The target was an McjB C-terminal domain-containing protein from Hyphomicrobiales, named for the microcin J25-processing protein, and the sequence used may be one domain of it. Its binding site, approached here by an antibody Fv, consisted largely of loops that mixed charged and hydrophobic side chains.

Target sequence: MQEFLEALAEIKAEFSAEPPMTDDELVEFATEFRDDLLGGQESKLMCAAVCWPLASYLRFCGVECKCVESDLGSVNHVWIKLADGRALDPNADQFNSEAKRWPAVYLGRRVELHI

Starting Fv: VH: QVQLQQSGAELARPGASVKLSCKASGYTFTEHAMSWVKQRTGQGLEWIGENYPGYSTTYHNEKFRGKATLTADKSSSTAYVQLSSLTSEDSAVYFCARLSDDYYYDYWGQGTLVTVSA VL: DVLMTQTPLSLPVSLGDQASISCRSSQSLLTKFGKNFLEWYLQKPGQSPKLLIYKASKRASGVPDRFSGSGSGTDFTLKISRVEAEDLGVYYCFQYSELPDTFGGGTKLEIK

All structures and binding outcomes described here were predicted by a model, not measured. H: and L: mark the antibody's heavy and light chains, target residues carry no prefix, and numbering is sequential along each chain. Initially, the heavy chain faced K81, D84, R86 and R110, CDR-L1 lay against L72, F95, E112, L113 and I115, and both chains met R109. Each trial modified the incumbent, the best design so far.

## Trial 1

Swapping in H:Y55F and H:Y103F decreased predicted affinity sharply. In CDR-H2, H:Y55 had rested on D84 and R86; in CDR-H3, H:Y103 had hydrogen-bonded to R109 and lain against R110 and I115. Both rings lost only a hydroxyl, suggesting that at least one hydroxyl mattered on this charged surface, but the variant could not be placed reliably.

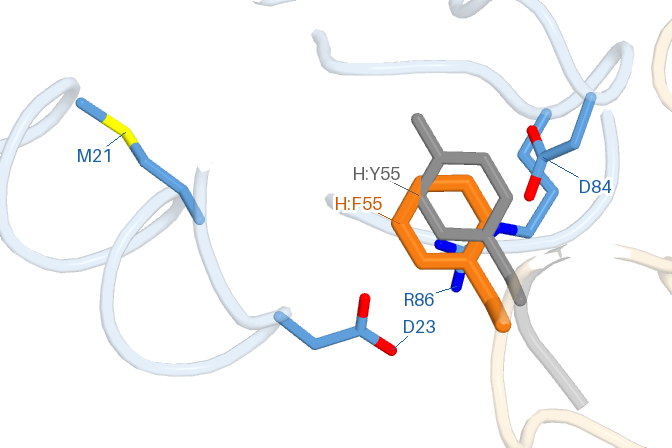
H:Y55F is shown near D84 and R86, with the old side chain gray, the new one orange and target residues blue. The close-ups each come from a single predicted structure, whose polar contacts are dashed; the text goes by what most predictions agree on, which may be fewer bonds.

## Trial 2

H:T30S, H:D101T and L:F37P made a far poorer predicted binder, with no dependable binding geometry. H:T30 had been peripheral, but H:D101 in CDR-H3 had formed a salt bridge with K81, and L:F37 had covered E112 and I115. Lost charge pairing or a proline distorting CDR-L1 could have been responsible.

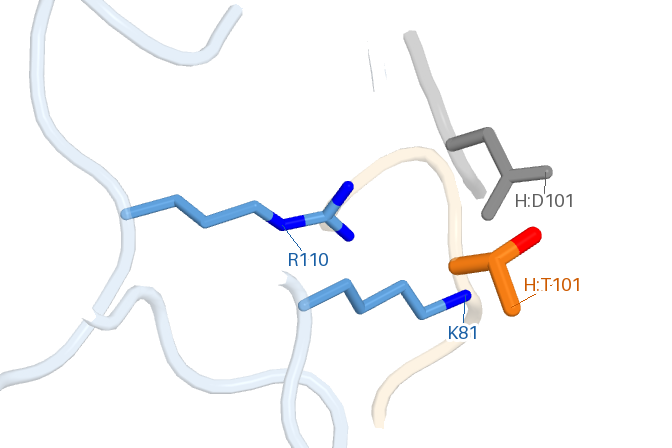
H:D101T is shown with K81 and R110.

## Trial 3

Together, H:Y55F, H:T57L and H:D102L were expected to hurt badly. The first two positions had contacted R86 from CDR-H2, while H:D102 in CDR-H3 had grazed R110 and I115. No convincing complex emerged, perhaps because greasier side chains suited these arginines poorly.

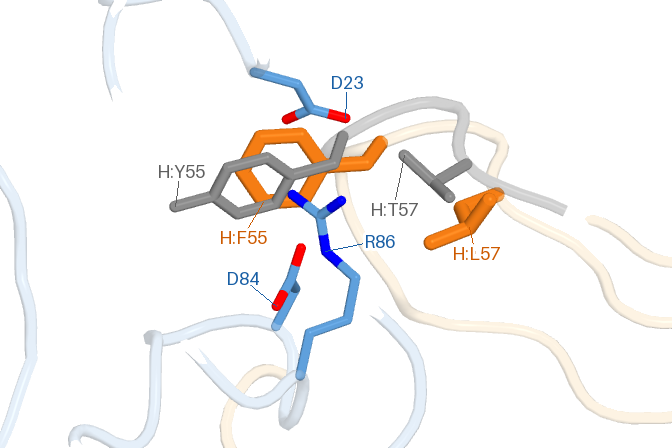
H:Y55F and H:T57L appear beside D23, D84 and R86.

## Trial 4

Predicted affinity fell steeply with L:F33V and L:L99R. The CDR-L1 phenylalanine had spanned L72, F95, E112 and L113, and the CDR-L3 leucine had leaned on R109. Valine may have been too short, or arginine may have repelled R109; the new contacts were too uncertain to tell.

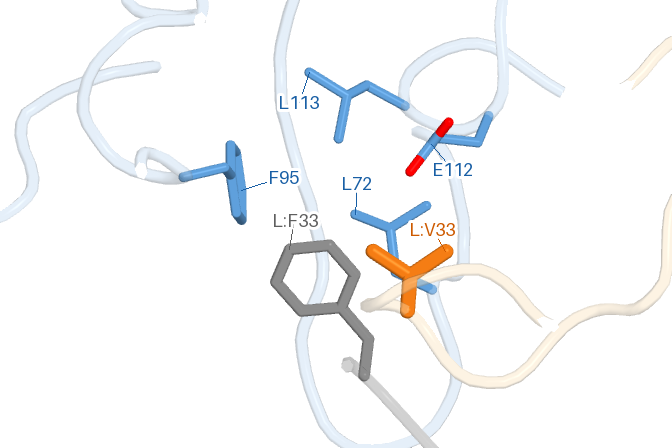
L:F33V is shown among L72, F95, E112 and L113.

## Trial 5

The single swap H:T57G decreased predicted affinity. Threonine had supported R86, whereas glycine made no lasting contact, and nearby H:Y52 lost its packing against D84. Removing the side chain probably cost a direct contact and may also have loosened CDR-H2.

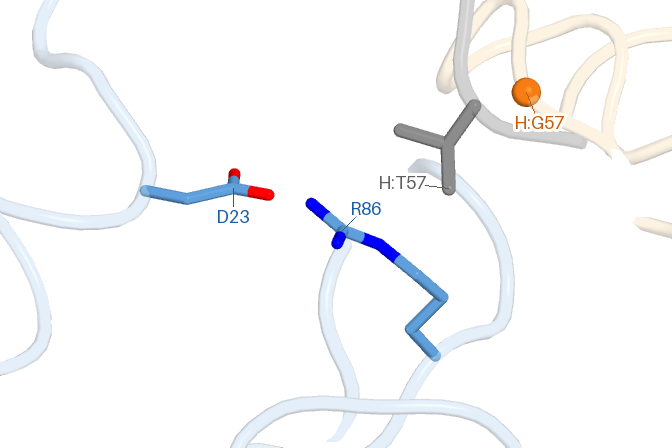
H:T57G appears with D23 and R86.

## Trial 6

H:Y52H, H:Y55R and H:D101E gave a much poorer predicted binder whose position was unresolved. Both tyrosines had lain against D84 and R86, with H:Y52 also reaching R109, and H:D101 had paired with K81. A smaller ring, a positive charge near R86 or an overlong acid could each have contributed.

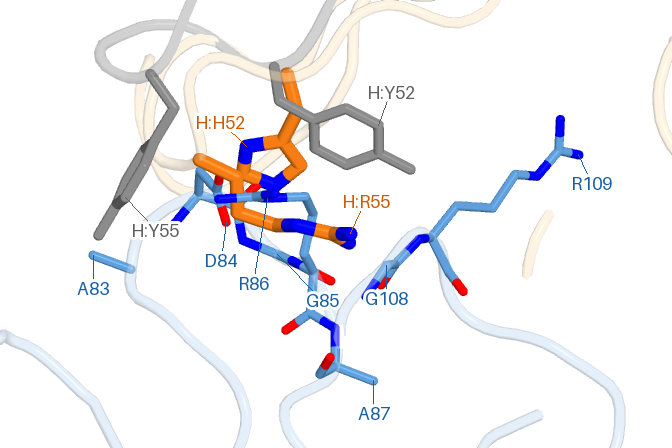
H:Y55R and H:Y52H, laid onto the earlier design's pose, are shown near D84, R86 and R109.

## Trial 7

L:K32Q and L:K35I in CDR-L1 left predicted affinity about level and were not kept. Glutamine preserved the hydrogen bond to the F95 backbone. Isoleucine traded hydrogen bonds to the D71 and I115 backbones for packing on I115. L:F37 gained contact with V111 while H:Y103 and L:Y96 lost I115, so gains and losses may have cancelled.

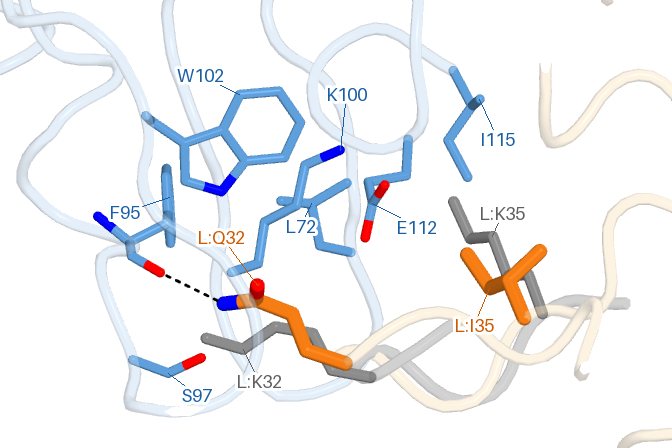
L:K32Q and L:K35I are shown with L72, F95, E112 and I115.

## Trial 8

Pairing H:Y55I with L:K35M was expected to hurt greatly. The tyrosine had contacted D84 and R86, and the lysine had bonded to the D71 and I115 backbones. Neither new side chain could donate a hydrogen bond, a possible reason why no credible complex formed.

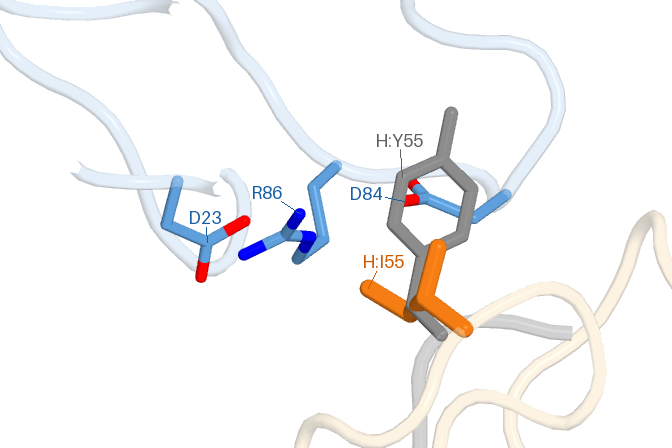
H:Y55I appears beside D23, D84 and R86.

## Trial 9

H:L99I, L:F33Y and L:F37Y caused a large decrease in predicted affinity. H:L99 in CDR-H3 had merely brushed R110, whereas the two CDR-L1 rings had covered the largely hydrophobic patch around L72 and I115. Added hydroxyls might have been hard to bury, though no reliable structure showed this.

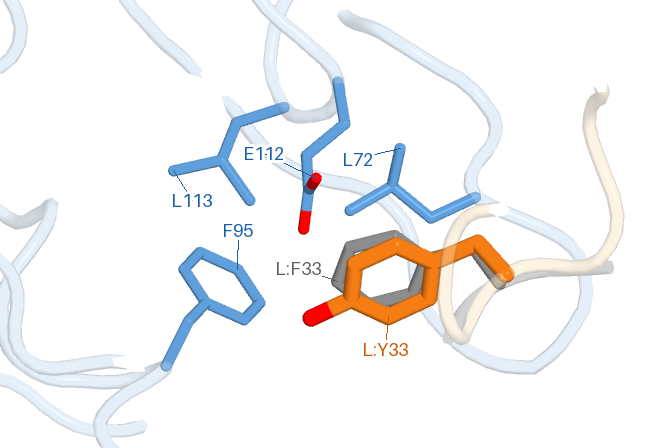
L:F33Y is shown among L72, F95, E112 and L113.

## Trial 10

H:Y59I alone produced a far poorer predicted binder. This CDR-H2 tyrosine had lain across G108 and R109 and hydrogen-bonded to the R109 backbone. Isoleucine offered neither its reach nor its hydroxyl, which likely explained why the Fv no longer settled into a clear position.

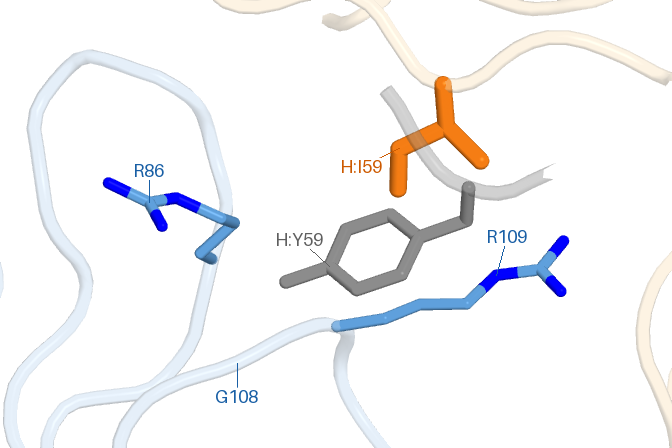
H:Y59I appears with R86, G108 and R109.

## Trial 11

Predicted affinity increased with H:Y55S, which became the incumbent. Serine kept the contact with D84 and replaced tyrosine's packing on R86 with a hydrogen bond, although H:Y52 lost touch with D84. A small polar group apparently suited this charged spot better than a bulky ring.

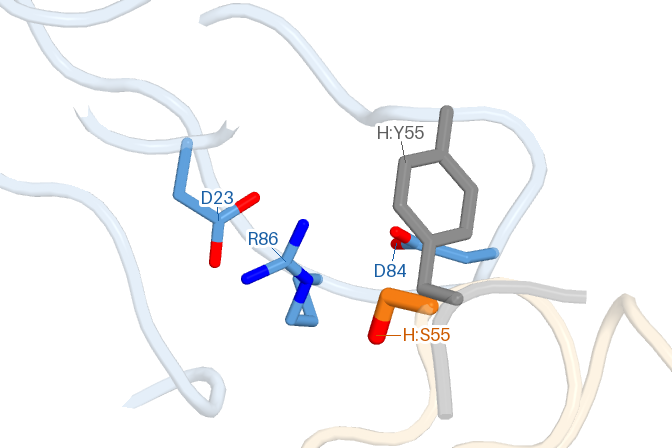
H:Y55S is shown beside D23, D84 and R86.

## Trial 12

Adding L:F33L and L:F37Y was expected to hurt severely. In the incumbent, L:F33 had nestled against L72, F95 and L113, and L:F37 against E112 and I115. The variant had no trustworthy placement. Either the lost ring or the added hydroxyl could have spoiled the fit of CDR-L1.

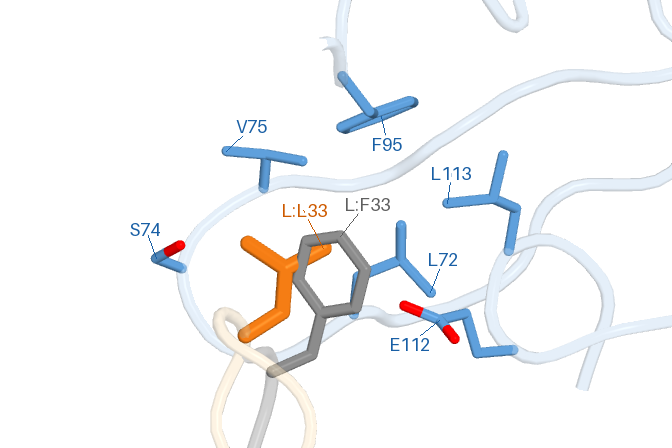
L:F33L appears among L72, V75, F95 and L113.

## Trial 13

The charge reversal L:D101K in CDR-L3 made a poorer predicted binder. Aspartate had formed a salt bridge with R109, while lysine found no stable partner. R109 also lost its salt bridge to H:E50 and its hydrogen bond to H:Y103, suggesting that one like charge had unsettled a network spanning both chains.

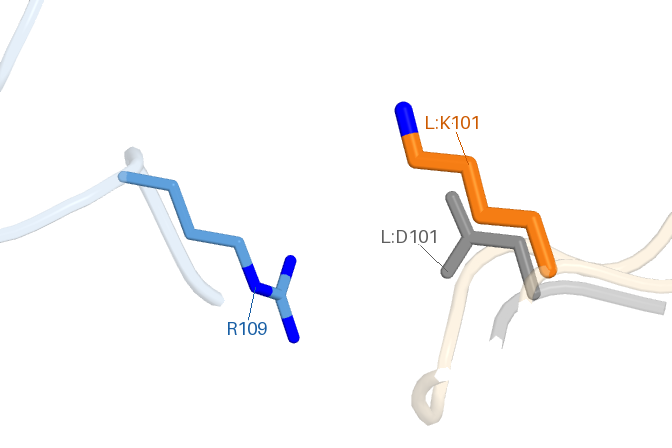
L:D101K is shown with R109.

## Trial 14

H:E31S and L:K32Q were expected to help, and both joined H:Y55S in the incumbent. Before and after, the CDR-H1 position only skimmed A83, D84 and G85, and the CDR-L1 position skimmed target residues F95, S97 and E112. These contacts did not explain the gain, though removing an acid near D84 may have eased repulsion.

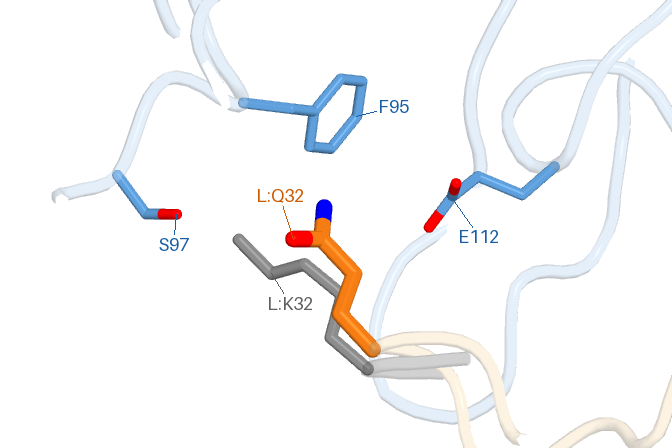
L:K32Q appears near target residues F95, S97 and E112.

## Trial 15

L:S97I made no appreciable difference to predicted affinity, and the incumbent stood. Neither serine nor isoleucine at this CDR-L3 position held a consistent target contact, so the added hydrophobic surface presumably had nothing to engage.

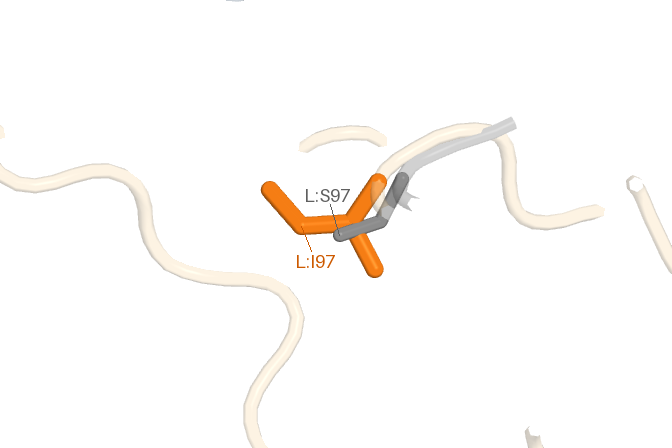
L:S97I is shown with no target residue close enough to draw.

## Trial 16

With H:L99F, L:F37L and L:S97I, predicted affinity was essentially unchanged, and the set was not kept. H:F99 and L:I97 made new but glancing contacts with R109 and E112, respectively. The smaller L:L37 retained I115 but lost E112. L:K35 gained packing on L72 as H:Y103 lost it on R109, a seemingly even exchange.

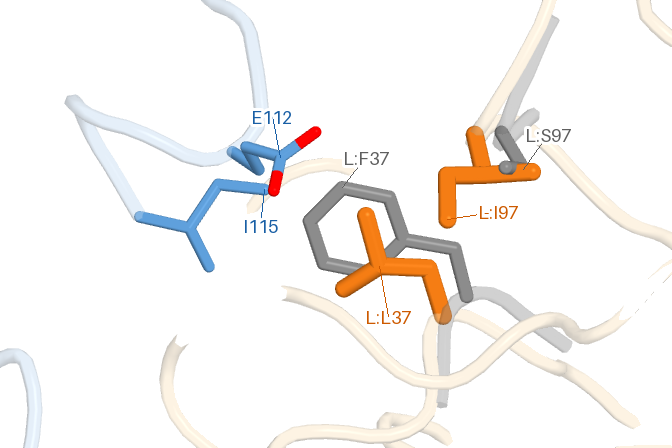
L:F37L and L:S97I appear with E112 and I115.

## Trial 17

L:F37L, L:Y96P and L:S97I yielded a better predicted binder and were all carried forward. Leucine held both E112 and I115, as phenylalanine had, and L:I97 now brushed E112. In CDR-L3, where L:Y96 had only grazed R109 and I115, the backbone of L:P96 hydrogen-bonded to R109.

Elsewhere, L:F33 gained packing on V75 and a backbone-to-backbone hydrogen bond with S74. H:Y103 exchanged packing on R109 for a bond to the R110 backbone, and L:K35 lost its bond to the I115 backbone. Proline may have reshaped the loop favorably, but it was never tested alone, and the previous trial also differed by H:L99F.

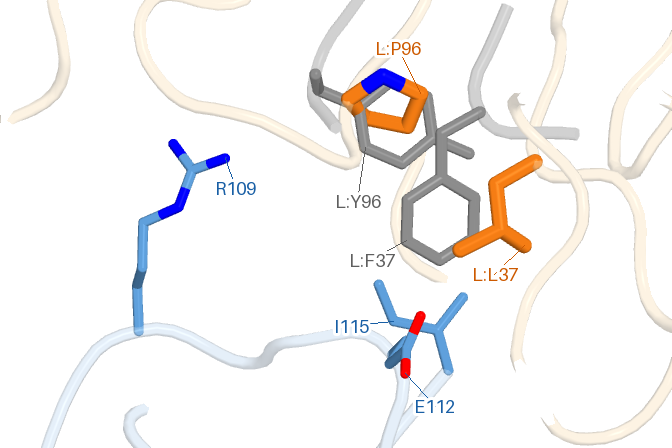
L:F37L and L:Y96P are shown with R109, E112 and I115.

## What the predictions favored

The best design combined H:E31S, H:Y55S, L:K32Q, L:F37L, L:Y96P and L:S97I, and was a far better predicted binder than the starting Fv, with a confidently modelled interface.

Final Fv: VH: QVQLQQSGAELARPGASVKLSCKASGYTFTSHAMSWVKQRTGQGLEWIGENYPGSSTTYHNEKFRGKATLTADKSSSTAYVQLSSLTSEDSAVYFCARLSDDYYYDYWGQGTLVTVSA VL: DVLMTQTPLSLPVSLGDQASISCRSSQSLLTQFGKNLLEWYLQKPGQSPKLLIYKASKRASGVPDRFSGSGSGTDFTLKISRVEAEDLGVYYCFQPIELPDTFGGGTKLEIK

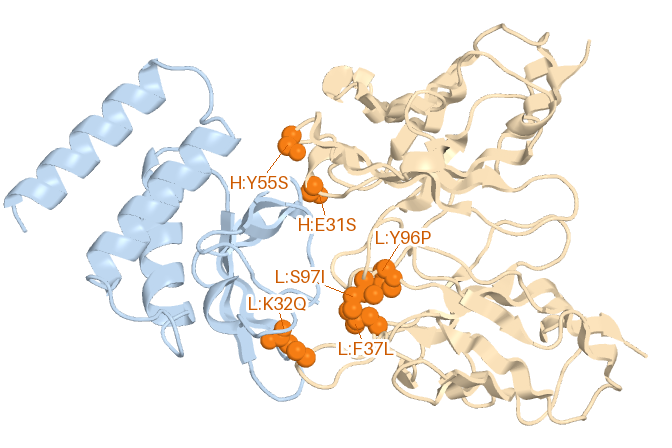
The whole final complex is shown with the target pale blue, the binder pale orange and the side chains that differ from the start as orange spheres.

The predictions favored enclosing R109, with acids at H:E50 and L:D101, aromatic rings at H:Y52 and H:Y59, an aliphatic contact from L:L99 and a backbone hydrogen bond from L:P96. At R86 they favored the small hydroxyl-bearing side chains of H:S55 and H:T57. Single swaps directly supported the choices of H:S55, H:T57, H:Y59 and L:D101.

Other preferences rested on combined swaps and were less certain. They included aspartate at H:D101 opposite K81, tyrosine at H:Y103 along R110 and I115, and phenylalanine at L:F33 over L72, V75, F95 and L113. Against E112 and I115, either L:F37 or L:L37 served.

The clearest things to avoid were a positive charge replacing the acid at L:D101, loss of the H:Y59 tyrosine and removal of the H:T57 side chain. Predicted affinity also fell in every combination that replaced L:F33, put tyrosine or proline in place of L:F37, or left H:Y55's position without a hydroxyl.